Target, a sigma factor from Clostridioides difficile: MDKNKMLKTLVRKAQSGDELAFNDILNVLDKEIKINASIYAKYLEGIFEKDDLIAEAQAGLWKSIMNYKIEIEYVSAYFQKVIKNNILRLVNKSKTQKFTNEILVLNK

Starting nanobody, with both chains numbered sequentially: QVQLVESGGGLVQAGGSLRLSCAASGSIFEDLPIGWYRQAPGKQREVVATSFPGGDTFYADSVKGRFTISRDNDKNTVDLQMNNLKPEDTADYYCRAAEREPSGKYGFYWGQGTQVTVSS

Modelled complex:
Amino acid sequence: MDKNKMLKTLVRKAQSGDELAFNDILNVLDKEIKINASIYAKYLEGIFEKDDLIAEAQAGLWKSIMNYKIEIEYVSAYFQKVIKNNILRLVNKSKTQKFTNEILVLNK
Amino acid sequence: QVQLVESGGGLVQAGGSLRLSCAASGSIFEDLPIGWYRQAPGKQREVVATSFPGGDTFYADSVKGRFTISRDNDKNTVDLQMNNLKPEDTADYYCRAAEREPSGKYGFYWGQGTQVTVSS
């Protein structure tokens, strides 16, 4: 069974409250989550850790699972976008905080 | 670890309103996705509404416009305001919290439930 068909089945089960199906979706996407987190971890500025990126991607996936009907045809591609976007959001928040801290240091 | 206590169930006539409350303890409340589920006799449990950290919400199509989920971080409660109740809303209502474990998996915690009966 291809990943897209497997994810569609799991998403509908997870929407009904199936706890195993929810964690299975995380497992199916675990490699993509960890690869993106590793790629972007080097841009973290001391406020967030790599696991914070993973957790943010998982939280974003949860919201997307509950709203599944919006992106029905290509679920795998949609979830991969969700992973990247949520990781980038946290990375960008980390960069903003470093910029603020650098201004404070310079004003000493 | 997380403990959930539901309240507010009862008997109500069709068209009436009830407010369910879920009190959570034993974890950091603000970080938990917490939702309401229901199970009618002989039917599969289904999601009704979910409150996510940060204020996002989800509602099942069957309750949109009638039910409102709200979160109170001061009281550690997640409430479900149910308006314009219909006989098909009759069910046991359960609160569920989800907590991210160090392994990266989610654990799930259920309350004992509260019965809602909507009479014609």

All structures and binding outcomes below were computed, and none was measured.

With the swap G104T in CDR3, the nanobody was predicted to grip the target far more loosely than the starting design did. G104 had formed a backbone hydrogen bond with target Q58, and the variant had no reliable binding pose. A branched side chain may not suit the loop's shape here.

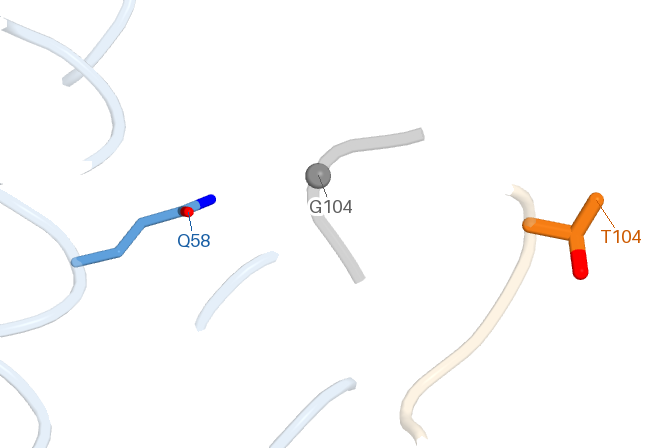
G104T overlaid on the earlier pose near target Q58, with the old side chain gray, the new one orange and target residues blue. The close-ups each come from a single predicted structure, whose polar contacts are dashed; the text follows the consensus of the predictions, so the two can differ.

D56W, in CDR2, greatly weakened predicted affinity. The aspartate had packed against target K63 and formed a salt bridge with it, whereas the variant could not be placed with confidence. Losing the charge pair, adding a bulky ring, or both probably accounted for this.

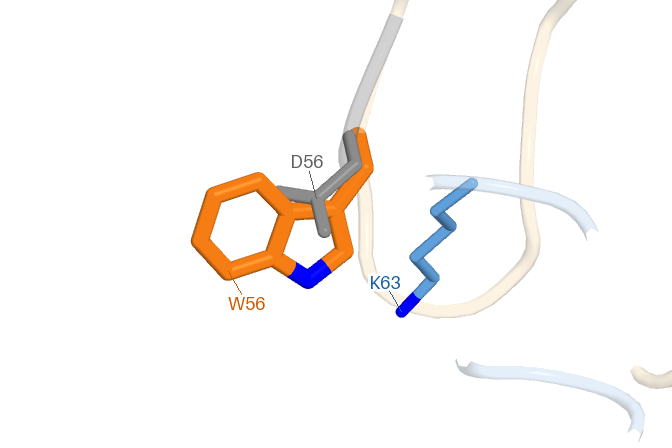
D56W overlaid on the earlier pose near target K63.

With P33Y in CDR1 and Y106G and F108I in CDR3, the nanobody was modelled as binding far more loosely. All three original residues had touched target W62, with Y106 also covering target F22, L26 and Q58, and F108 reaching E19 and F22. No dependable pose emerged, plausibly because two rings had left a largely hydrophobic patch.

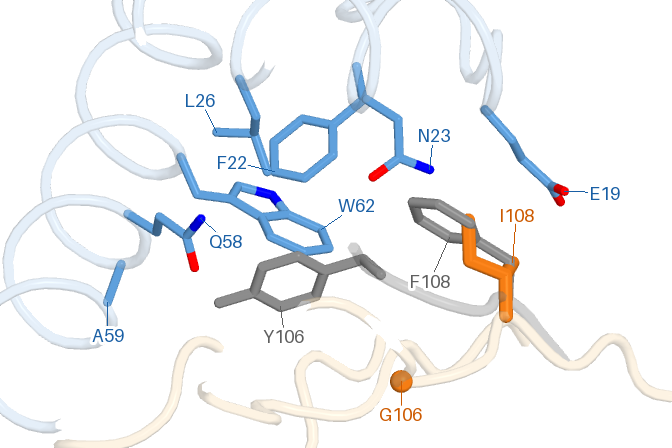
Y106G and F108I overlaid on the earlier pose near target F22, L26 and W62.

In the G107S variant, predicted recognition of the target was better, and this CDR3 swap was kept. Neither glycine nor serine made steady contact, although framework Y37 gained packing against target S16. Serine may have restrained the loop between binder Y106 and F108, but the contacts did not establish a cause.

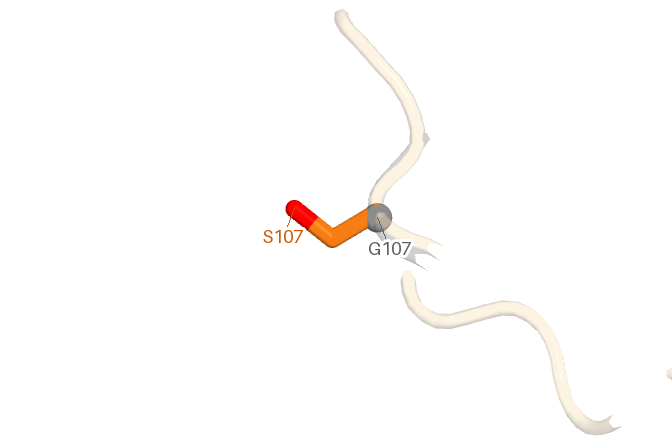
G107S, with no target residue close enough to be drawn.

Once R100Y and F108L were made in CDR3, the predicted grip was far looser than that of the best design so far. R100 had formed a salt bridge with target D51, packed on A55 and hydrogen-bonded to Q58. Tyrosine lacks the charge for that bridge, and leucine lacks the ring that had met target F22 and W62. With no reliable pose, either swap could have been responsible.

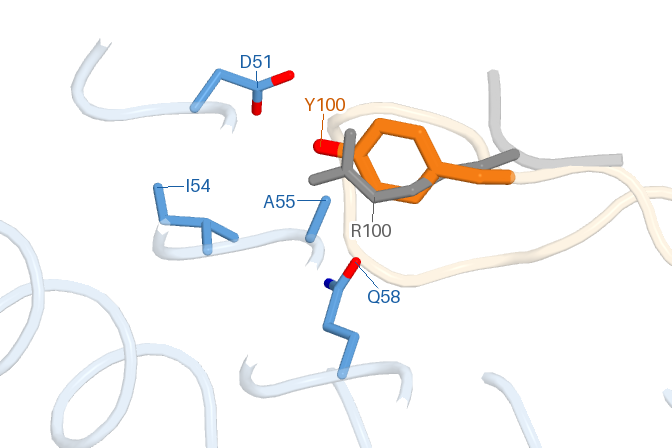
R100Y overlaid on the earlier pose near target D51, A55 and Q58.

Pairing F58W in CDR2 with F108L also sharply reduced predicted affinity. Binder F58 had rested against target M66 and N67, and the variant's placement was uncertain. The repeat of F108L cast suspicion on that swap, though the larger tryptophan may also have fitted poorly.

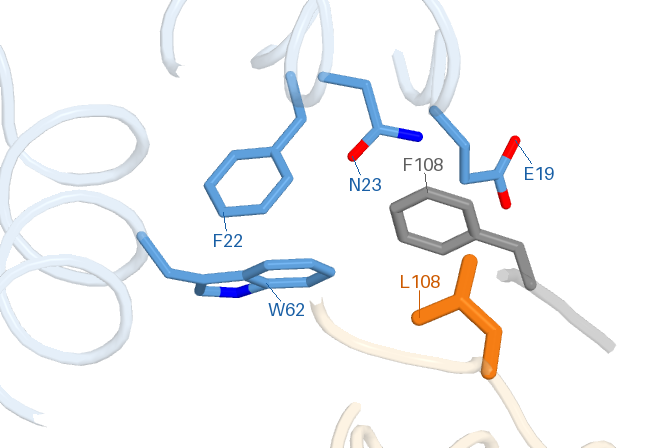
F108L near target E19, F22 and W62.

With P33D and the CDR3 swap R96S, the nanobody was predicted to bind more tightly, and both were carried forward. D33 packed on target W62 as proline had, while S96 gave up the arginine's hydrogen bond to the backbone of target G17. Binder F108 gained packing on G17 and a backbone hydrogen bond to target E19, and V47 gained contact with target M66, although W110 lost its bond to E19. The shorter residue at 96 may have let the loop settle closer, but neither swap was tested alone.

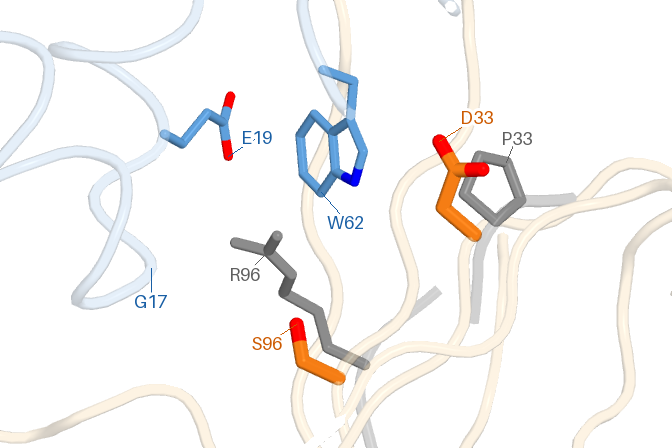
P33D and R96S near target G17, E19 and W62.

In the variant with Y106F and S107N, modelled recognition was much poorer. F106 still lay against target F22 and L26 but touched W62 in place of Q58, and N107, like serine, only grazed target E19. Binder R100 lost its salt bridge to target D51, and G104 its bond to Q58, suggesting that one or both swaps had shifted CDR3.

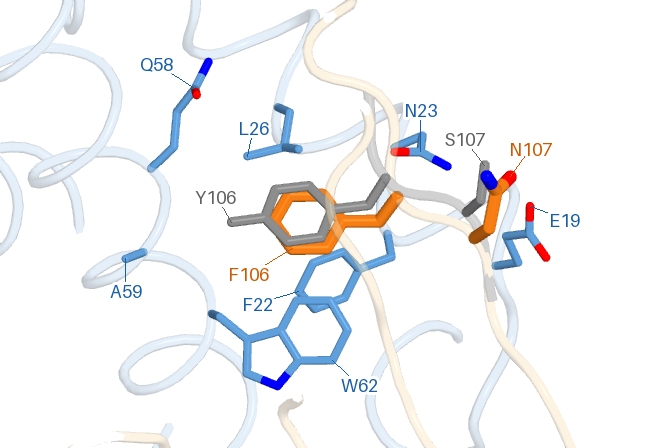
Y106F and S107N near target E19, F22, L26, Q58 and W62.

With I34L in CDR1, the nanobody was expected to grip about as tightly as the best design so far, which was retained. Neither residue made steady contact with the target, consistent with a conservative swap outside the interface.

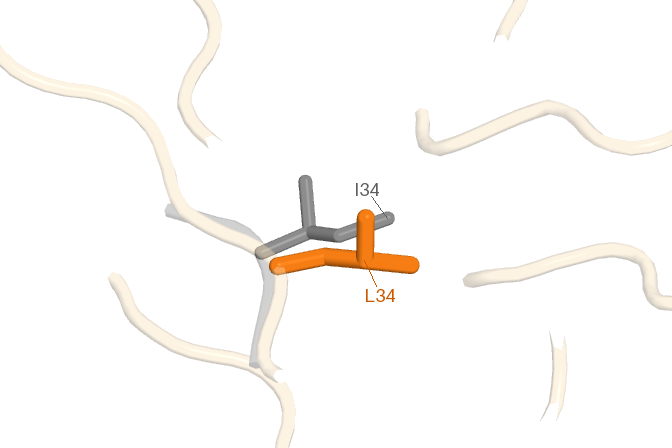
I34L, with no target residue near enough to be shown.

Together, F58L, Y106K and F108H weakened predicted affinity severely. The original rings had covered target M66 and N67, F22 and L26, and F22 and W62, respectively, and no credible pose was found without them. Charged lysine and polar histidine were probably poor partners for these hydrophobic surfaces.

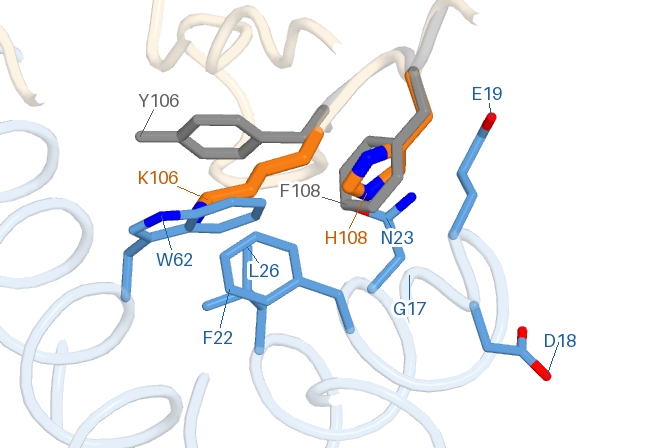
Y106K and F108H overlaid on the earlier pose near target E19, F22, L26 and W62.

With the CDR3 swaps A98M, E99K and K105R, the nanobody was computed to bind more tightly, and this became the best design so far. A98 had touched only target W62, whereas the longer, flexible methionine reached F22 as well. R105 packed on target N23, which lysine had only brushed, and position 99 remained out of contact. Binder Y106 gained a hydrogen bond to target Q58 as G104 lost its own, and F52 replaced V47 against target M66. Fuller packing was a plausible explanation, though no swap could be credited individually.

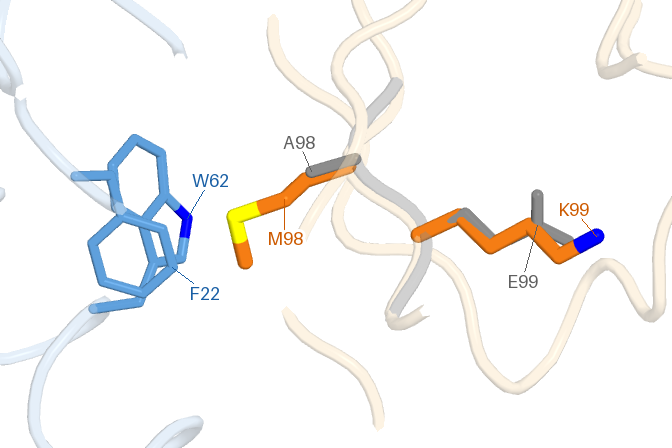
A98M and E99K near target F22 and W62.

In the F58I variant, predicted recognition was essentially intact, and the swap was not adopted. Isoleucine kept the contacts with target M66 and N67 and added K63, while binder D56 stopped packing on that lysine. An aromatic ring thus appeared dispensable here.

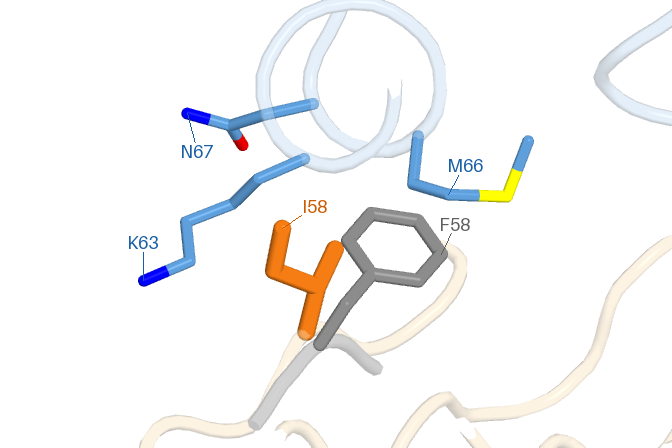
F58I near target K63, M66 and N67.

Once F58W and F108V were made, the modelled grip was far looser. W58 packed on target M66 and hydrogen-bonded to N67. V108 still held target E19 but no longer reached G17, F22 or W62, and binder F52 and D56 also lost some packing. Valine was probably too small for the site, although the tryptophan may have contributed.

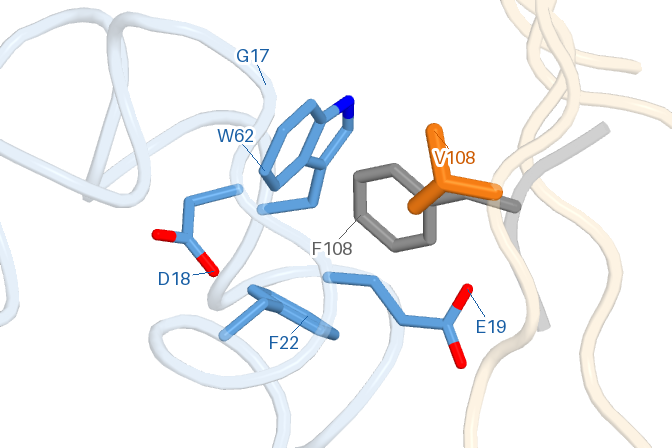
F108V near target G17, E19, F22 and W62.

Combining I28N in CDR1 with S96R and S103D in CDR3 left predicted affinity about the same, and none was kept. Positions 28 and 103 made no steady contact before or after, and the restored R96 only skimmed target W62. Binder D33 gained a hydrogen bond to W62, while Y106 lost its bond to target Q58 and D56 its packing on K63. Serine at 96 therefore seemed inessential in this background.

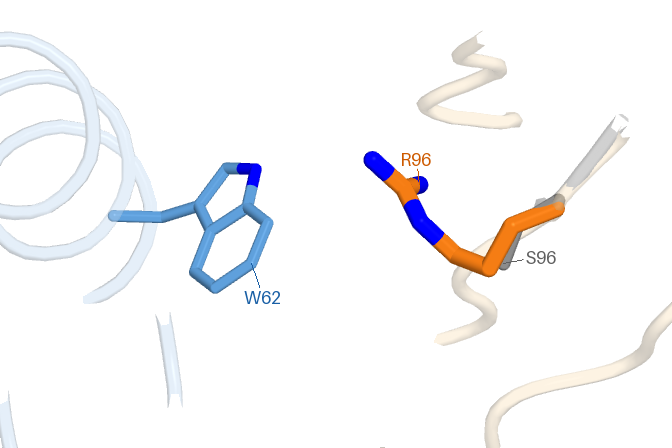
S96R near target W62.

With R100F and Y106I, the nanobody was predicted to bind far more loosely. F100 packed on target Q58 and A59 but lost the salt bridge to D51 and the hydrogen bond to Q58. I106 kept target F22, L26 and the backbone bond to N23, but no longer engaged Q58. Hydrophobic packing apparently could not replace these polar contacts, even with a new bond from binder D33 to target W62.

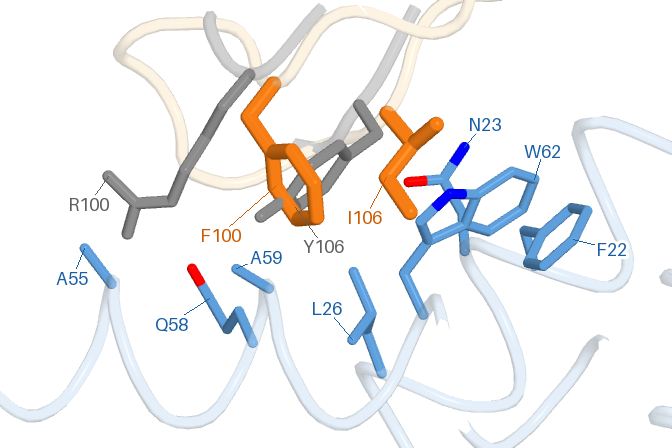
Y106I and R100F near target F22, L26, Q58 and A59.

In the variant with F52W in CDR2 plus S107H and F108K, computed recognition was poorer. W52 kept the contacts with target W62, K63 and M66, and H107 gained a hydrogen bond to target E19. K108 stayed against target G17 and E19 but left F22 and W62, and binder Y106 lost its bond to target Q58. The lost aromatic packing may have outweighed the added polar contact.

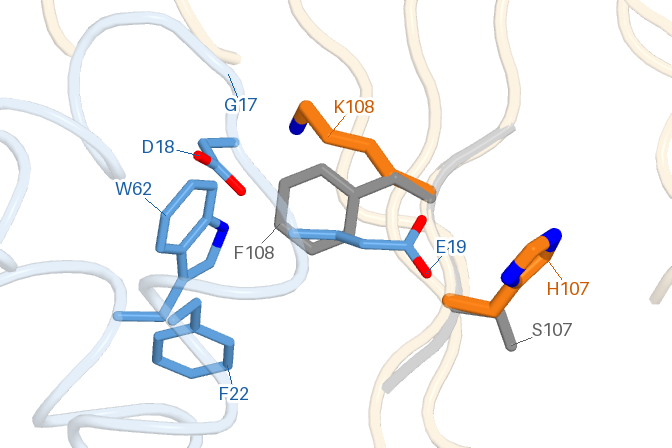
F108K and S107H near target G17, E19, F22 and W62.

The best design overall carried P33D, R96S, A98M, E99K, K105R and G107S. It had a confidently modelled interface and was predicted to bind far better than the starting nanobody.

Final sequence: QVQLVESGGGLVQAGGSLRLSCAASGSIFEDLDIGWYRQAPGKQREVVATSFPGGDTFYADSVKGRFTISRDNDKNTVDLQMNNLKPEDTADYYCSAMKREPSGRYSFYWGQGTQVTVSS

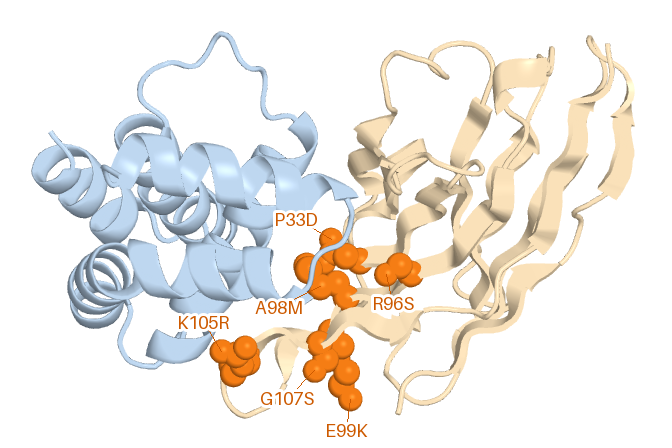
The final complex, with the target pale blue, the binder pale orange and side chains that differ from the start as orange spheres.

Overall, the predictions favored hydrophobic cover for target F22, L26 and W62, supplied by binder Y106, F108 and M98, with F52 extending it to target M66. Tyrosine suited position 106, where it could also hydrogen-bond to target Q58. Around this patch they favored complementary charges, with binder R100 facing target D51 and D56 facing target K63. Binder position 58 accepted phenylalanine or isoleucine, and serine was preferred to glycine at 107.

The predictions argued against threonine at binder position 104, tryptophan at 56, and smaller or polar residues in place of F108. Every variant that replaced binder R100, Y106 or F108 fared worse, although each also carried other swaps, so the cost of any one replacement remained an inference.